# Mutating a nanobody against the UPF0102 protein KC503_33610

The target was the UPF0102 protein KC503_33610 from Myxococcia.

Target sequence: MPADGPSTHERGRRGEQIAVDLLRQSGYRIVERNYRWAGGEIDIIAAEGDTLCFVEVRTRQDDERGDPLETVSAHKQRQIVRAARLYLADHDVGDSYVRFDVVGIVYEPEPRAVLIRGAFDAPSNW

Starting nanobody, numbered sequentially rather than by an antibody scheme: QVQLQESGGGLVQPGGSLRLSCAASGTNIDLGNMGWYRQAPGKERELVASILSDVFTLYAESVEGRFTISRDNVKNTLYLQMNSLKPEDTAMYYCRDFSSGSWGQGTQVTVSS

Predicted complex (target, then binder):
Amino acid sequence: MPADGPSTHERGRRGEQIAVDLLRQSGYRIVERNYRWAGGEIDIIAAEGDTLCFVEVRTRQDDERGDPLETVSAHKQRQIVRAARLYLADHDVGDSYVRFDVVGIVYEPEPRAVLIRGAFDAPSNW
Amino acid sequence: QVQLQESGGGLVQPGGSLRLSCAASGTNIDLGNMGWYRQAPGKERELVASILSDVFTLYAESVEGRFTISRDNVKNTLYLQMNSLKPEDTAMYYCRDFSSGSWGQGTQVTVSS
């Protein structure tokens, strides 16, 4: 029996589209969505000028996963960095700078979103 | 076509407040897909706040909690309430309509002691 209301998966897809639209309004060019590999995924890969951005989308309605405006956990950062390394190994990005960004989406008490550029850094030896 | 006219800029001390207005006129006005941008000297224009999909308000990290975007659909006017202003907020502020791609001519905000 389907549960009442949208699933976590459905809310994630909704949140991702809002993040794409926010990024476009912010001058980003979307390069790829839902980059997946066996150990993880990157929600959005986008370019802002000469910077290639690996963007994590966080939603408030995924409350079992934490506050979307809080710092991304060290575990999640490592997953994103690993996925980004694989992306960079498979793609010629030239002299692009690399950055890790977050889009936080909150549905209540009122709908809003926040873009956090450089939300965390890759390790120096990554 | 949409025409946009910003107003409400000026000189203000740090910690002060300003309210910017963007009066929209013309055809096919959609305040639910409009935003505020700013450009400081020597920098690229950046998004400050917007309304997206008629429902969501979006803010740059640097202004979250200090700025509030709002609208008046009767007056076809978009607003930006700017509180706790900092010198870093000094810029030319522009209104943009995403549906048409139109920009206003801008209003200068200067925050200095």

All structures and outcomes here were computed rather than measured, so read every effect on binding as a prediction.

## Step 1: Leu52Asp

Leu52, in the nanobody's CDR2, rested against the target's helical residues Ile18, Asp21 and Leu22. Changing it to aspartate was predicted to be very harmful, and the starting design remained the template. The mutant could not be placed reliably on the target. A carboxylate probably suited neither the hydrophobic side chains there nor the like charge of target Asp21.

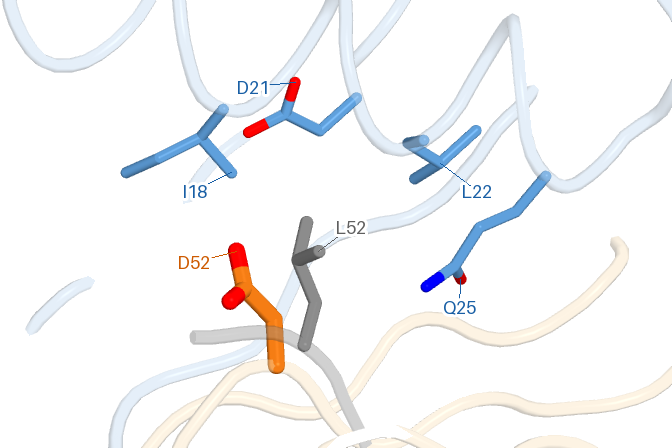
Leu52Asp overlaid on the template's pose, with the old side chain gray, the new one orange, and target Ile18, Asp21, Leu22 and Gln25 blue. Dashes in these pictures mark polar contacts in a single prediction; the text goes by what most predictions agree on, which may be fewer bonds.

## Step 2: Phe56Ile

The ring of CDR2 residue Phe56 lay among target Ile18, Ile105, Tyr107, Pro111 and Arg112. With isoleucine in its place, the nanobody was less likely to bind, by the model. No dependable binding geometry emerged. A shorter, branched side chain presumably could not span this patch, where helix, strand and loop meet, as a flat ring did.

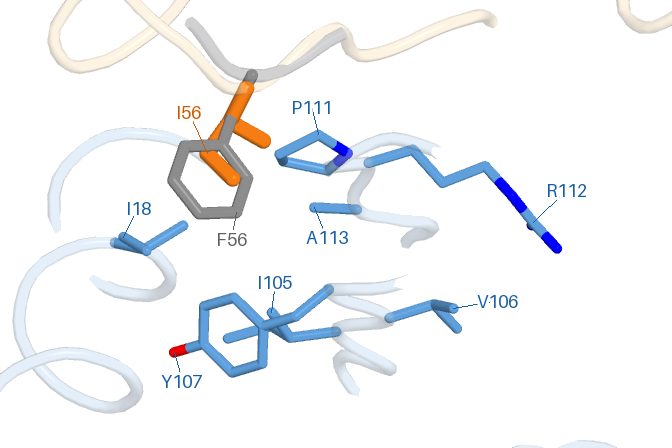
Phe56Ile among target Ile18, Ile105, Tyr107, Pro111 and Arg112.

## Step 3: Phe98Asn

In CDR3, Phe98 leaned on target Gln25. Asparagine was predicted to be harmless but no real gain, so the template kept phenylalanine. The new side chain still lay against Gln25, suggesting that this contact did not require an aromatic ring in the starting design.

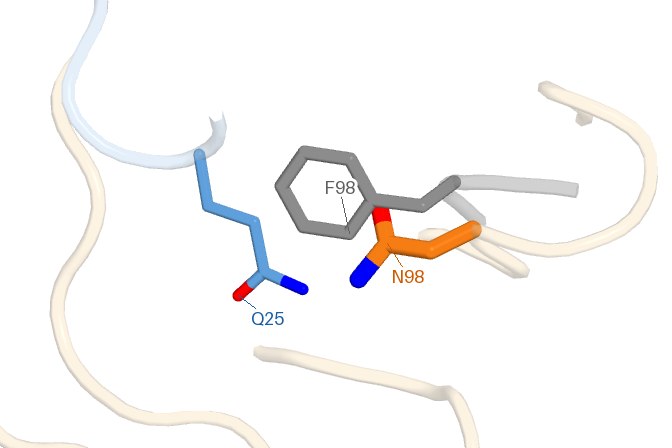
Phe98Asn beside target Gln25.

## Step 4: Leu52Ile

Leu52, the CDR2 residue touching target Ile18, Asp21 and Leu22, was exchanged for its isomer. The mutation was predicted to be helpful, and this design became the template.

Ile52 contacted target Asp21 and Leu22, while the backbone of neighboring nanobody Ile51 gained a hydrogen bond to target Gln25. Isoleucine preserves hydrophobicity but branches closer to the main chain, which may have settled this part of CDR2 against the helix.

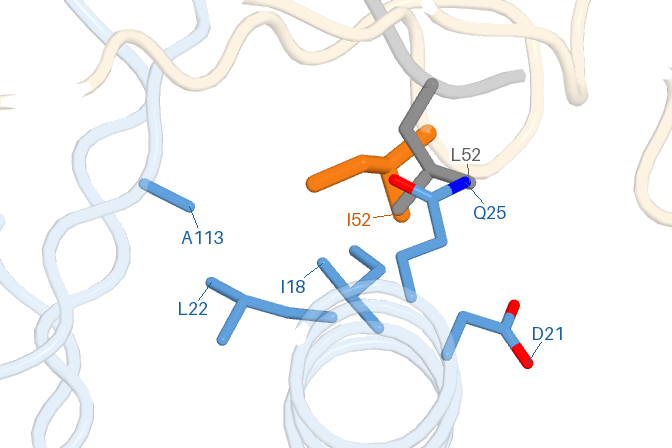
Leu52Ile with target Ile18, Asp21, Leu22, Gln25 and Ala113.

## Step 5: Val55Tyr

Val55 in CDR2 only grazed Pro111, in a target loop. By the model, a tyrosine here made binding less likely. Despite its size, Tyr55 made just as little contact with the proline, and the hydrogen bond from nanobody Ile51 to target Gln25 disappeared. The ring may have disturbed CDR2 without finding any useful surface in return.

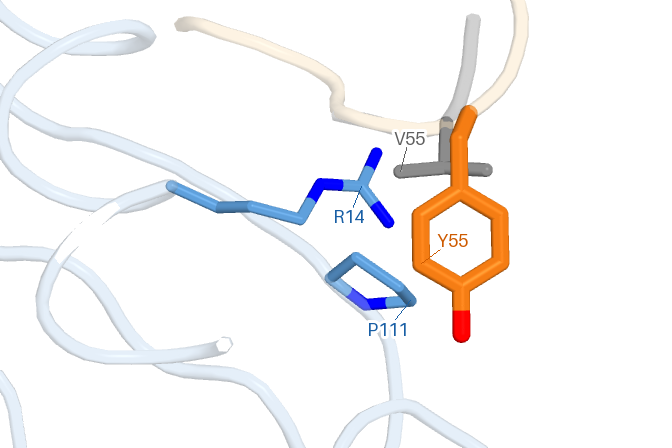
Val55Tyr near target Arg14 and Pro111.

## Step 6: Phe98Asp

In the current template, CDR3's Phe98 lay against both Arg24 and Gln25 of the target. Substituting aspartate was predicted to be strongly harmful, and the model found no convincing complex. This particular template may have depended on the ring's packing. An acid near an arginine might look attractive, but proximity alone does not guarantee a salt bridge.

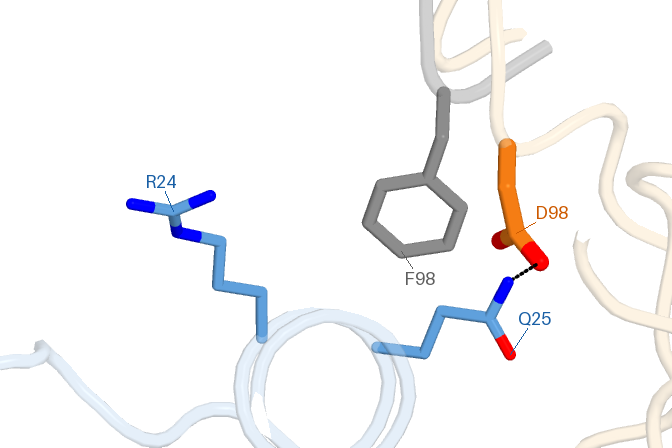
Phe98Asp beside target Arg24 and Gln25.

## Step 7: Phe56Glu

Glutamate replaced the CDR2 phenylalanine that nestled among target Ile18, Ile105, Tyr107, Pro111 and Arg112. The model rated this nanobody far less likely to bind and left its position unresolved. Burying a charge in a mostly nonpolar patch probably added to the cost of losing the ring, which would explain a larger setback than isoleucine caused.

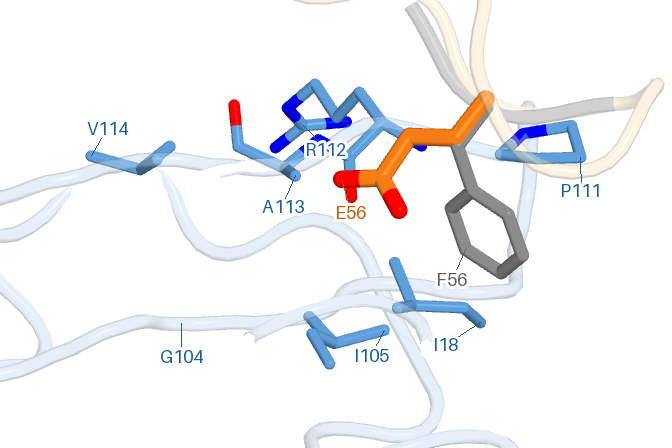
Phe56Glu overlaid on the template's pose, amid target Ile18, Ile105, Pro111, Arg112 and Ala113.

## Step 8: Ile51Thr + Val55Leu

Both mutations fell in CDR2, where Ile51 hydrogen-bonded through its backbone to target Gln25 and Val55 brushed target Pro111. Together they were predicted to be very harmful. There was no trustworthy pose to inspect. Neither original side chain had much contact with the target, so a change in loop shape is plausible, but neither mutation could be singled out.

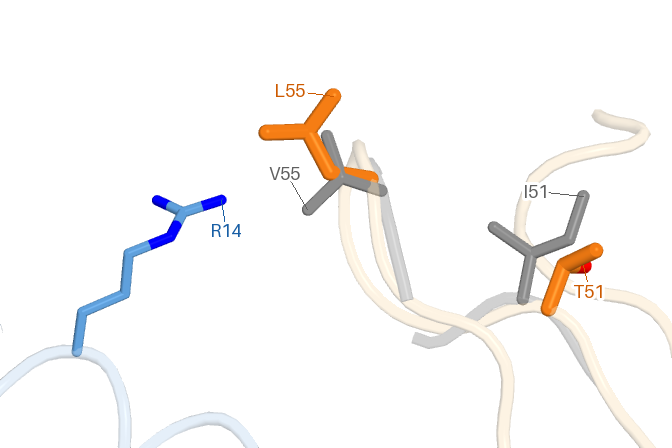
Ile51Thr + Val55Leu, shown with target Arg14.

## Step 9: Ser53Val

Ser53 of CDR2 formed a hydrogen bond with target Asp21. Valine left the design much less likely to bind, by the model, and without a well-defined place on the target. The likely problem was that a small hydroxyl-bearing residue, a good partner for a carboxylate, had given way to methyl groups that cannot donate a hydrogen bond.

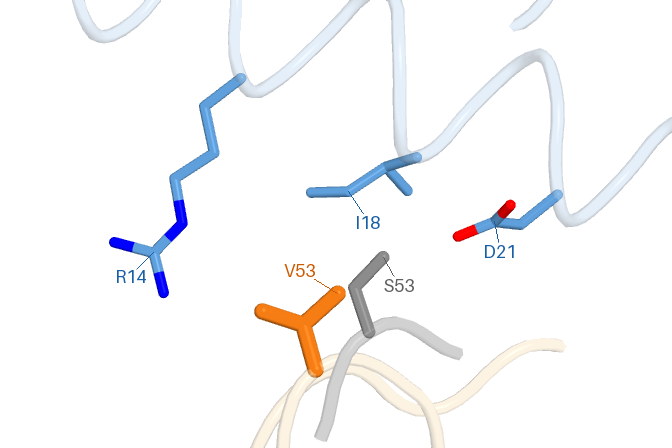
Ser53Val near target Arg14, Ile18 and Asp21.

## Step 10: Asn33His + Phe98Gln

Asn33 in CDR1 hydrogen-bonded to target Gln25, and Phe98 in CDR3 touched target Arg24 and Gln25. Changing them to histidine and glutamine was predicted to do considerable harm. The modeled complex was too uncertain to interpret. Both replacements can form hydrogen bonds, but their shapes may not have fitted around the target glutamine, and their separate effects remained unknown.

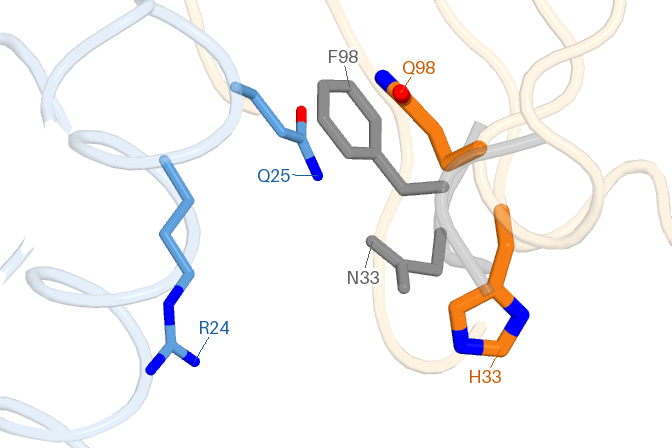
Asn33His + Phe98Gln around target Arg24 and Gln25.

## Step 11: Ser53Leu

Leucine took the place of Ser53, the CDR2 hydrogen-bond partner of target Asp21. Binding became less likely, according to the model.

The nanobody shifted, leaving Leu53 in only glancing contact with target Ile18. Its Leu58 now touched target Ala113, its Tyr59 made a main-chain hydrogen bond with that same alanine, and its Glu61 reached target Ile116. In exchange, nanobody Asn33 and Ile51 lost their hydrogen bonds to target Gln25, and Ile52 came off target Leu22. The added contacts apparently did not make up for a looser hold on the helix.

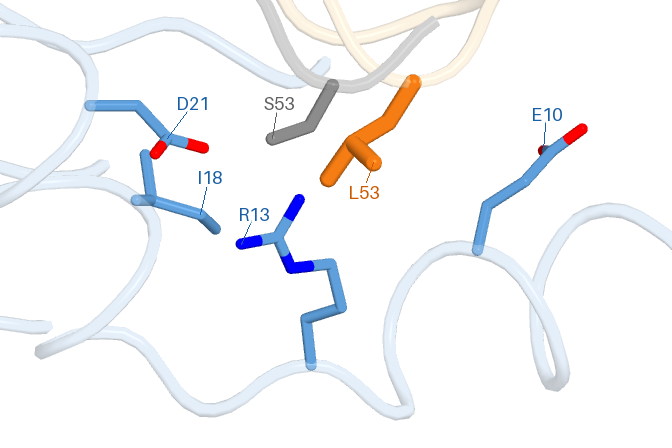
Ser53Leu with target Glu10, Arg13, Ile18 and Asp21.

## Step 12: Phe98Leu

Phe98, the CDR3 residue lying on target Arg24 and Gln25, became leucine. This mutation was predicted to be very harmful, and it yielded no reliable docking arrangement. Hydrophobicity alone seemed insufficient to replace the ring in this template. The contacts did not explain why leucine cost so much when asparagine had been tolerated in the starting design.

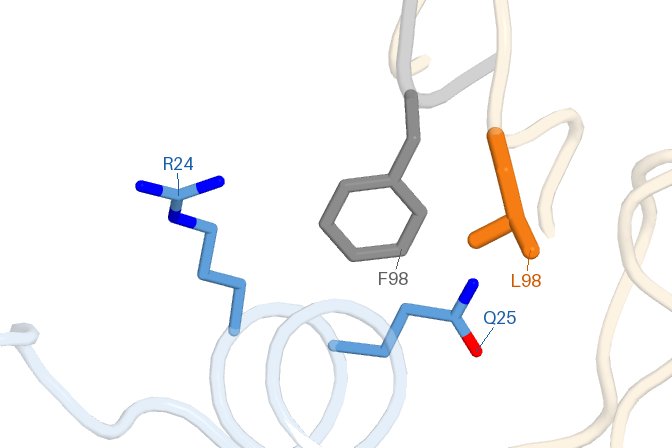
Phe98Leu next to target Arg24 and Gln25.

## Step 13: Thr57Ile

Thr57 in CDR2 was paired with target Pro111 and Ala113 through hydrogen bonds between the main chains. The isoleucine variant was less likely to bind, by the model. Ile57 merely skimmed target Pro111, Arg112 and Ala113, and the pairing was gone. Since both amino acids are beta-branched, threonine's hydroxyl or smaller size may have been what let the backbones meet.

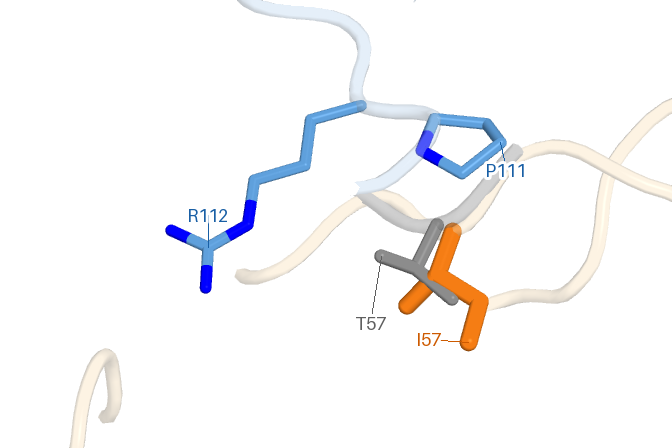
Thr57Ile alongside target Pro111 and Arg112.

## Step 14: Ile52Asp + Phe98Thr

This step altered Ile52 in CDR2, which touched target Asp21 and Leu22, and Phe98 in CDR3, which touched target Arg24 and Gln25. The pair was predicted to be severely harmful, with no credible bound structure. Aspartate at position 52 had been damaging alone in step 1, so a similar charge mismatch probably contributed. The threonine's share could not be separated.

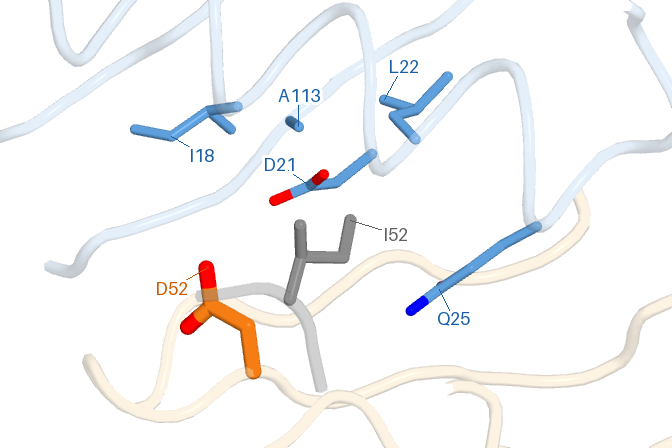
Ile52Asp overlaid on the template's pose, with target Ile18, Asp21, Leu22, Gln25 and Ala113.

## Step 15: Ile52Gln

Glutamine, polar but neutral, replaced the CDR2 isoleucine resting on target Asp21 and Leu22. The model judged binding less likely and did not settle on an orientation. The setback was milder than with aspartate, which suggested that this spot favored a nonpolar side chain, disfavored a polar one and tolerated a negative charge least.

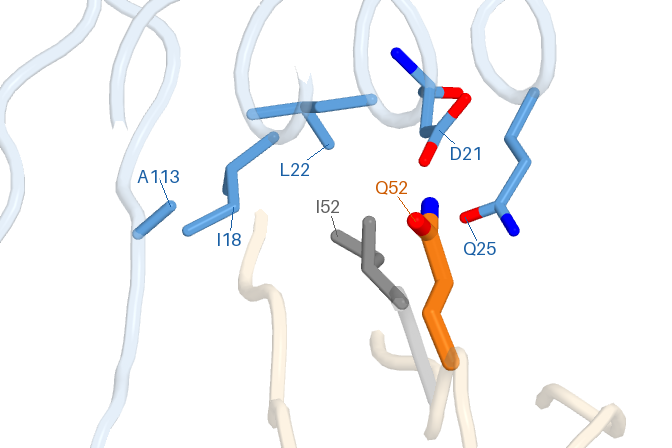
Ile52Gln facing target Ile18, Asp21, Leu22, Gln25 and Ala113.

## Step 16: Asn33Asp + Ile51Glu

Asn33 in CDR1 and the backbone of Ile51 in CDR2 both hydrogen-bonded to target Gln25. Making both positions acidic was predicted to be highly harmful. No clear interface remained to examine. Aspartate lacks asparagine's donor group, and glutamate may have unsettled the packing beneath CDR2, so either mutation or both could have been responsible.

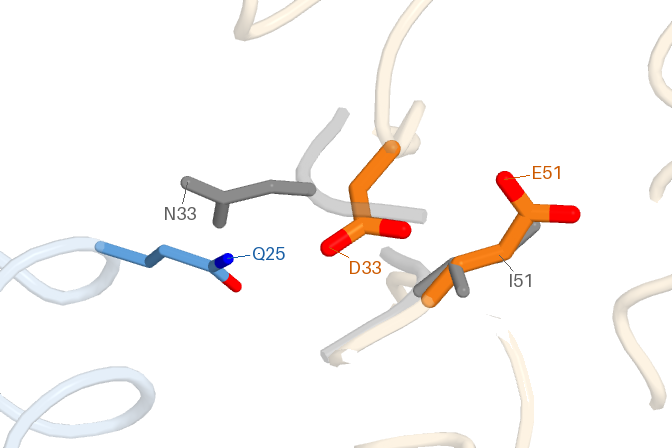
Asn33Asp + Ile51Glu with target Gln25.

## Step 17: Ile51Tyr

Ile51 of CDR2, whose link to the target was its backbone hydrogen bond with Gln25, was changed to tyrosine. By the model, this design was far more likely to bind, and it became the template, carrying Leu52Ile with it.

Tyr51 kept the same hydrogen bond and added no target contact, so its contacts did not explain the gain. One possibility is that the ring packed within the nanobody and steadied CDR2 in a shape suited to the target.

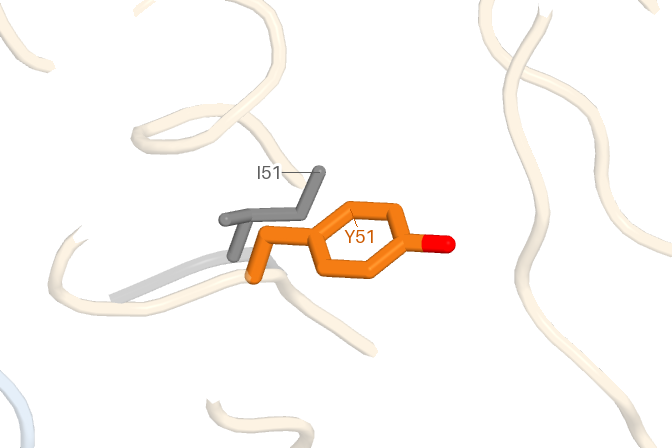
Ile51Tyr, with no target residue near enough to be drawn.

## Step 18: Ile29Leu + Val55Tyr

Ile29 in CDR1 had no consistent contact with the target, while Val55 in CDR2 now sat against target Pro111. Mutating both was predicted to be very harmful, and the nanobody's placement became uncertain. Tyr55 was a reasonable suspect after step 5, although an effect of Leu29 on the shape of CDR1 could not be excluded.

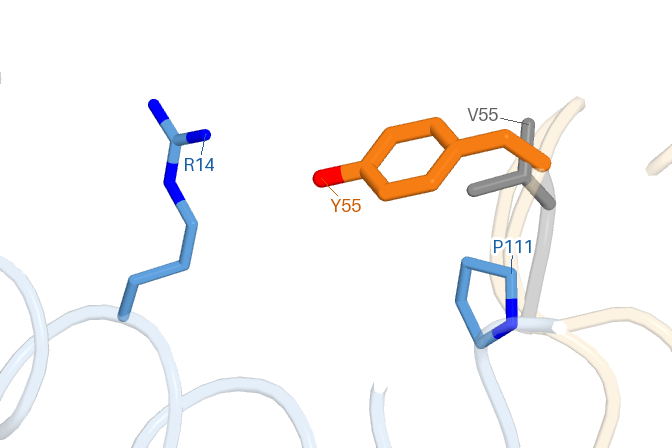
Val55Tyr, one mutation of the pair, with target Arg14 and Pro111.

## Step 19: Leu58Phe + Phe98Asp

Leu58 in CDR2 touched target Leu22, and Phe98 in CDR3 lay against target Arg24 and Gln25. The combination was predicted to be helpful, and both mutations entered the template.

Phe58 stayed on target Leu22, perhaps covering it more fully with its broad ring. Asp98 gave up the contact with target Arg24 but remained against Gln25 and formed a hydrogen bond to it. Phe98Asp alone had been predicted to be strongly harmful in step 6, before Tyr51 and Phe58 were present. Its effect may have depended on those residues, and neither mutation in this pair could be credited separately.

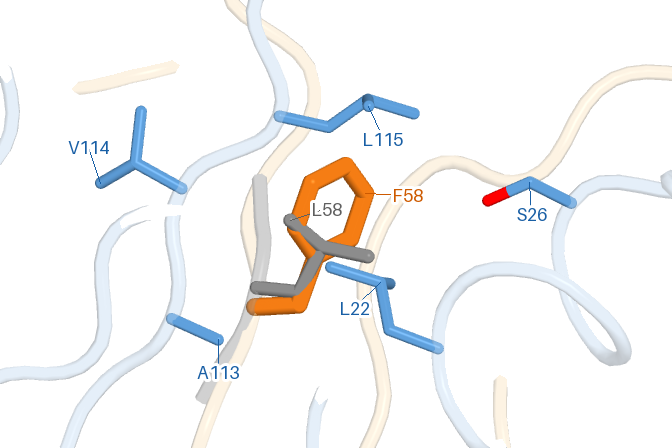
Leu58Phe with target Leu22, Ser26, Ala113, Val114 and Leu115.

## The final design

The best design overall carried Ile51Tyr + Leu52Ile + Leu58Phe + Phe98Asp. By the model, it was far more likely to bind than the starting nanobody, and its interface was predicted with confidence.

Final sequence: QVQLQESGGGLVQPGGSLRLSCAASGTNIDLGNMGWYRQAPGKERELVASYISDVFTFYAESVEGRFTISRDNVKNTLYLQMNSLKPEDTAMYYCRDDSSGSWGQGTQVTVSS

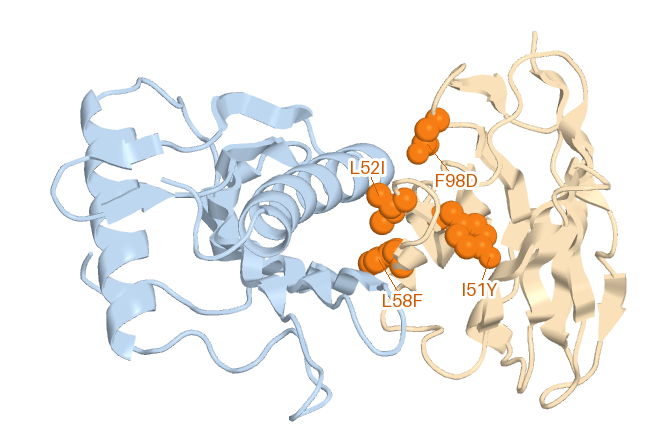
The whole final complex, with the target pale blue, the nanobody pale orange, and side chains that differ from the start as orange spheres.

## What this target wants from a binder

The predictions favored a binder whose CDR2 bridged the target's helix and the nearby strand and loop. That meant a hydrophobic residue at position 52, preferably isoleucine, against target Ile18, Asp21 and Leu22, and phenylalanine at 56 among target Ile18, Ile105, Tyr107, Pro111 and Arg112. Threonine at 57 supported backbone pairing with target Pro111 and Ala113, while a compact valine at 55 and a hydrophobic residue at 58 covered target Pro111 and Leu22, respectively. Serine was preferred at 53, where it bonded to target Asp21 in an earlier template and through its backbone to target Arg14 in the final design.

Target Gln25 was the polar center of the modeled interface. Nanobody Ser50, Asp98 and the backbone of Tyr51 hydrogen-bonded to it, framework Tyr37 bonded to its main chain, and framework Leu47 lay against it and target Ser26. Tyrosine at 51 was strongly favored, apparently for an indirect reason.

The predictions argued against acids at binder positions 52 and 56, glutamine at 52, aliphatic replacements at 53, 56 and 57, and tyrosine at 55. Position 98 followed no simple rule, and aspartate there was favored only in a design that also carried Tyr51 and Phe58.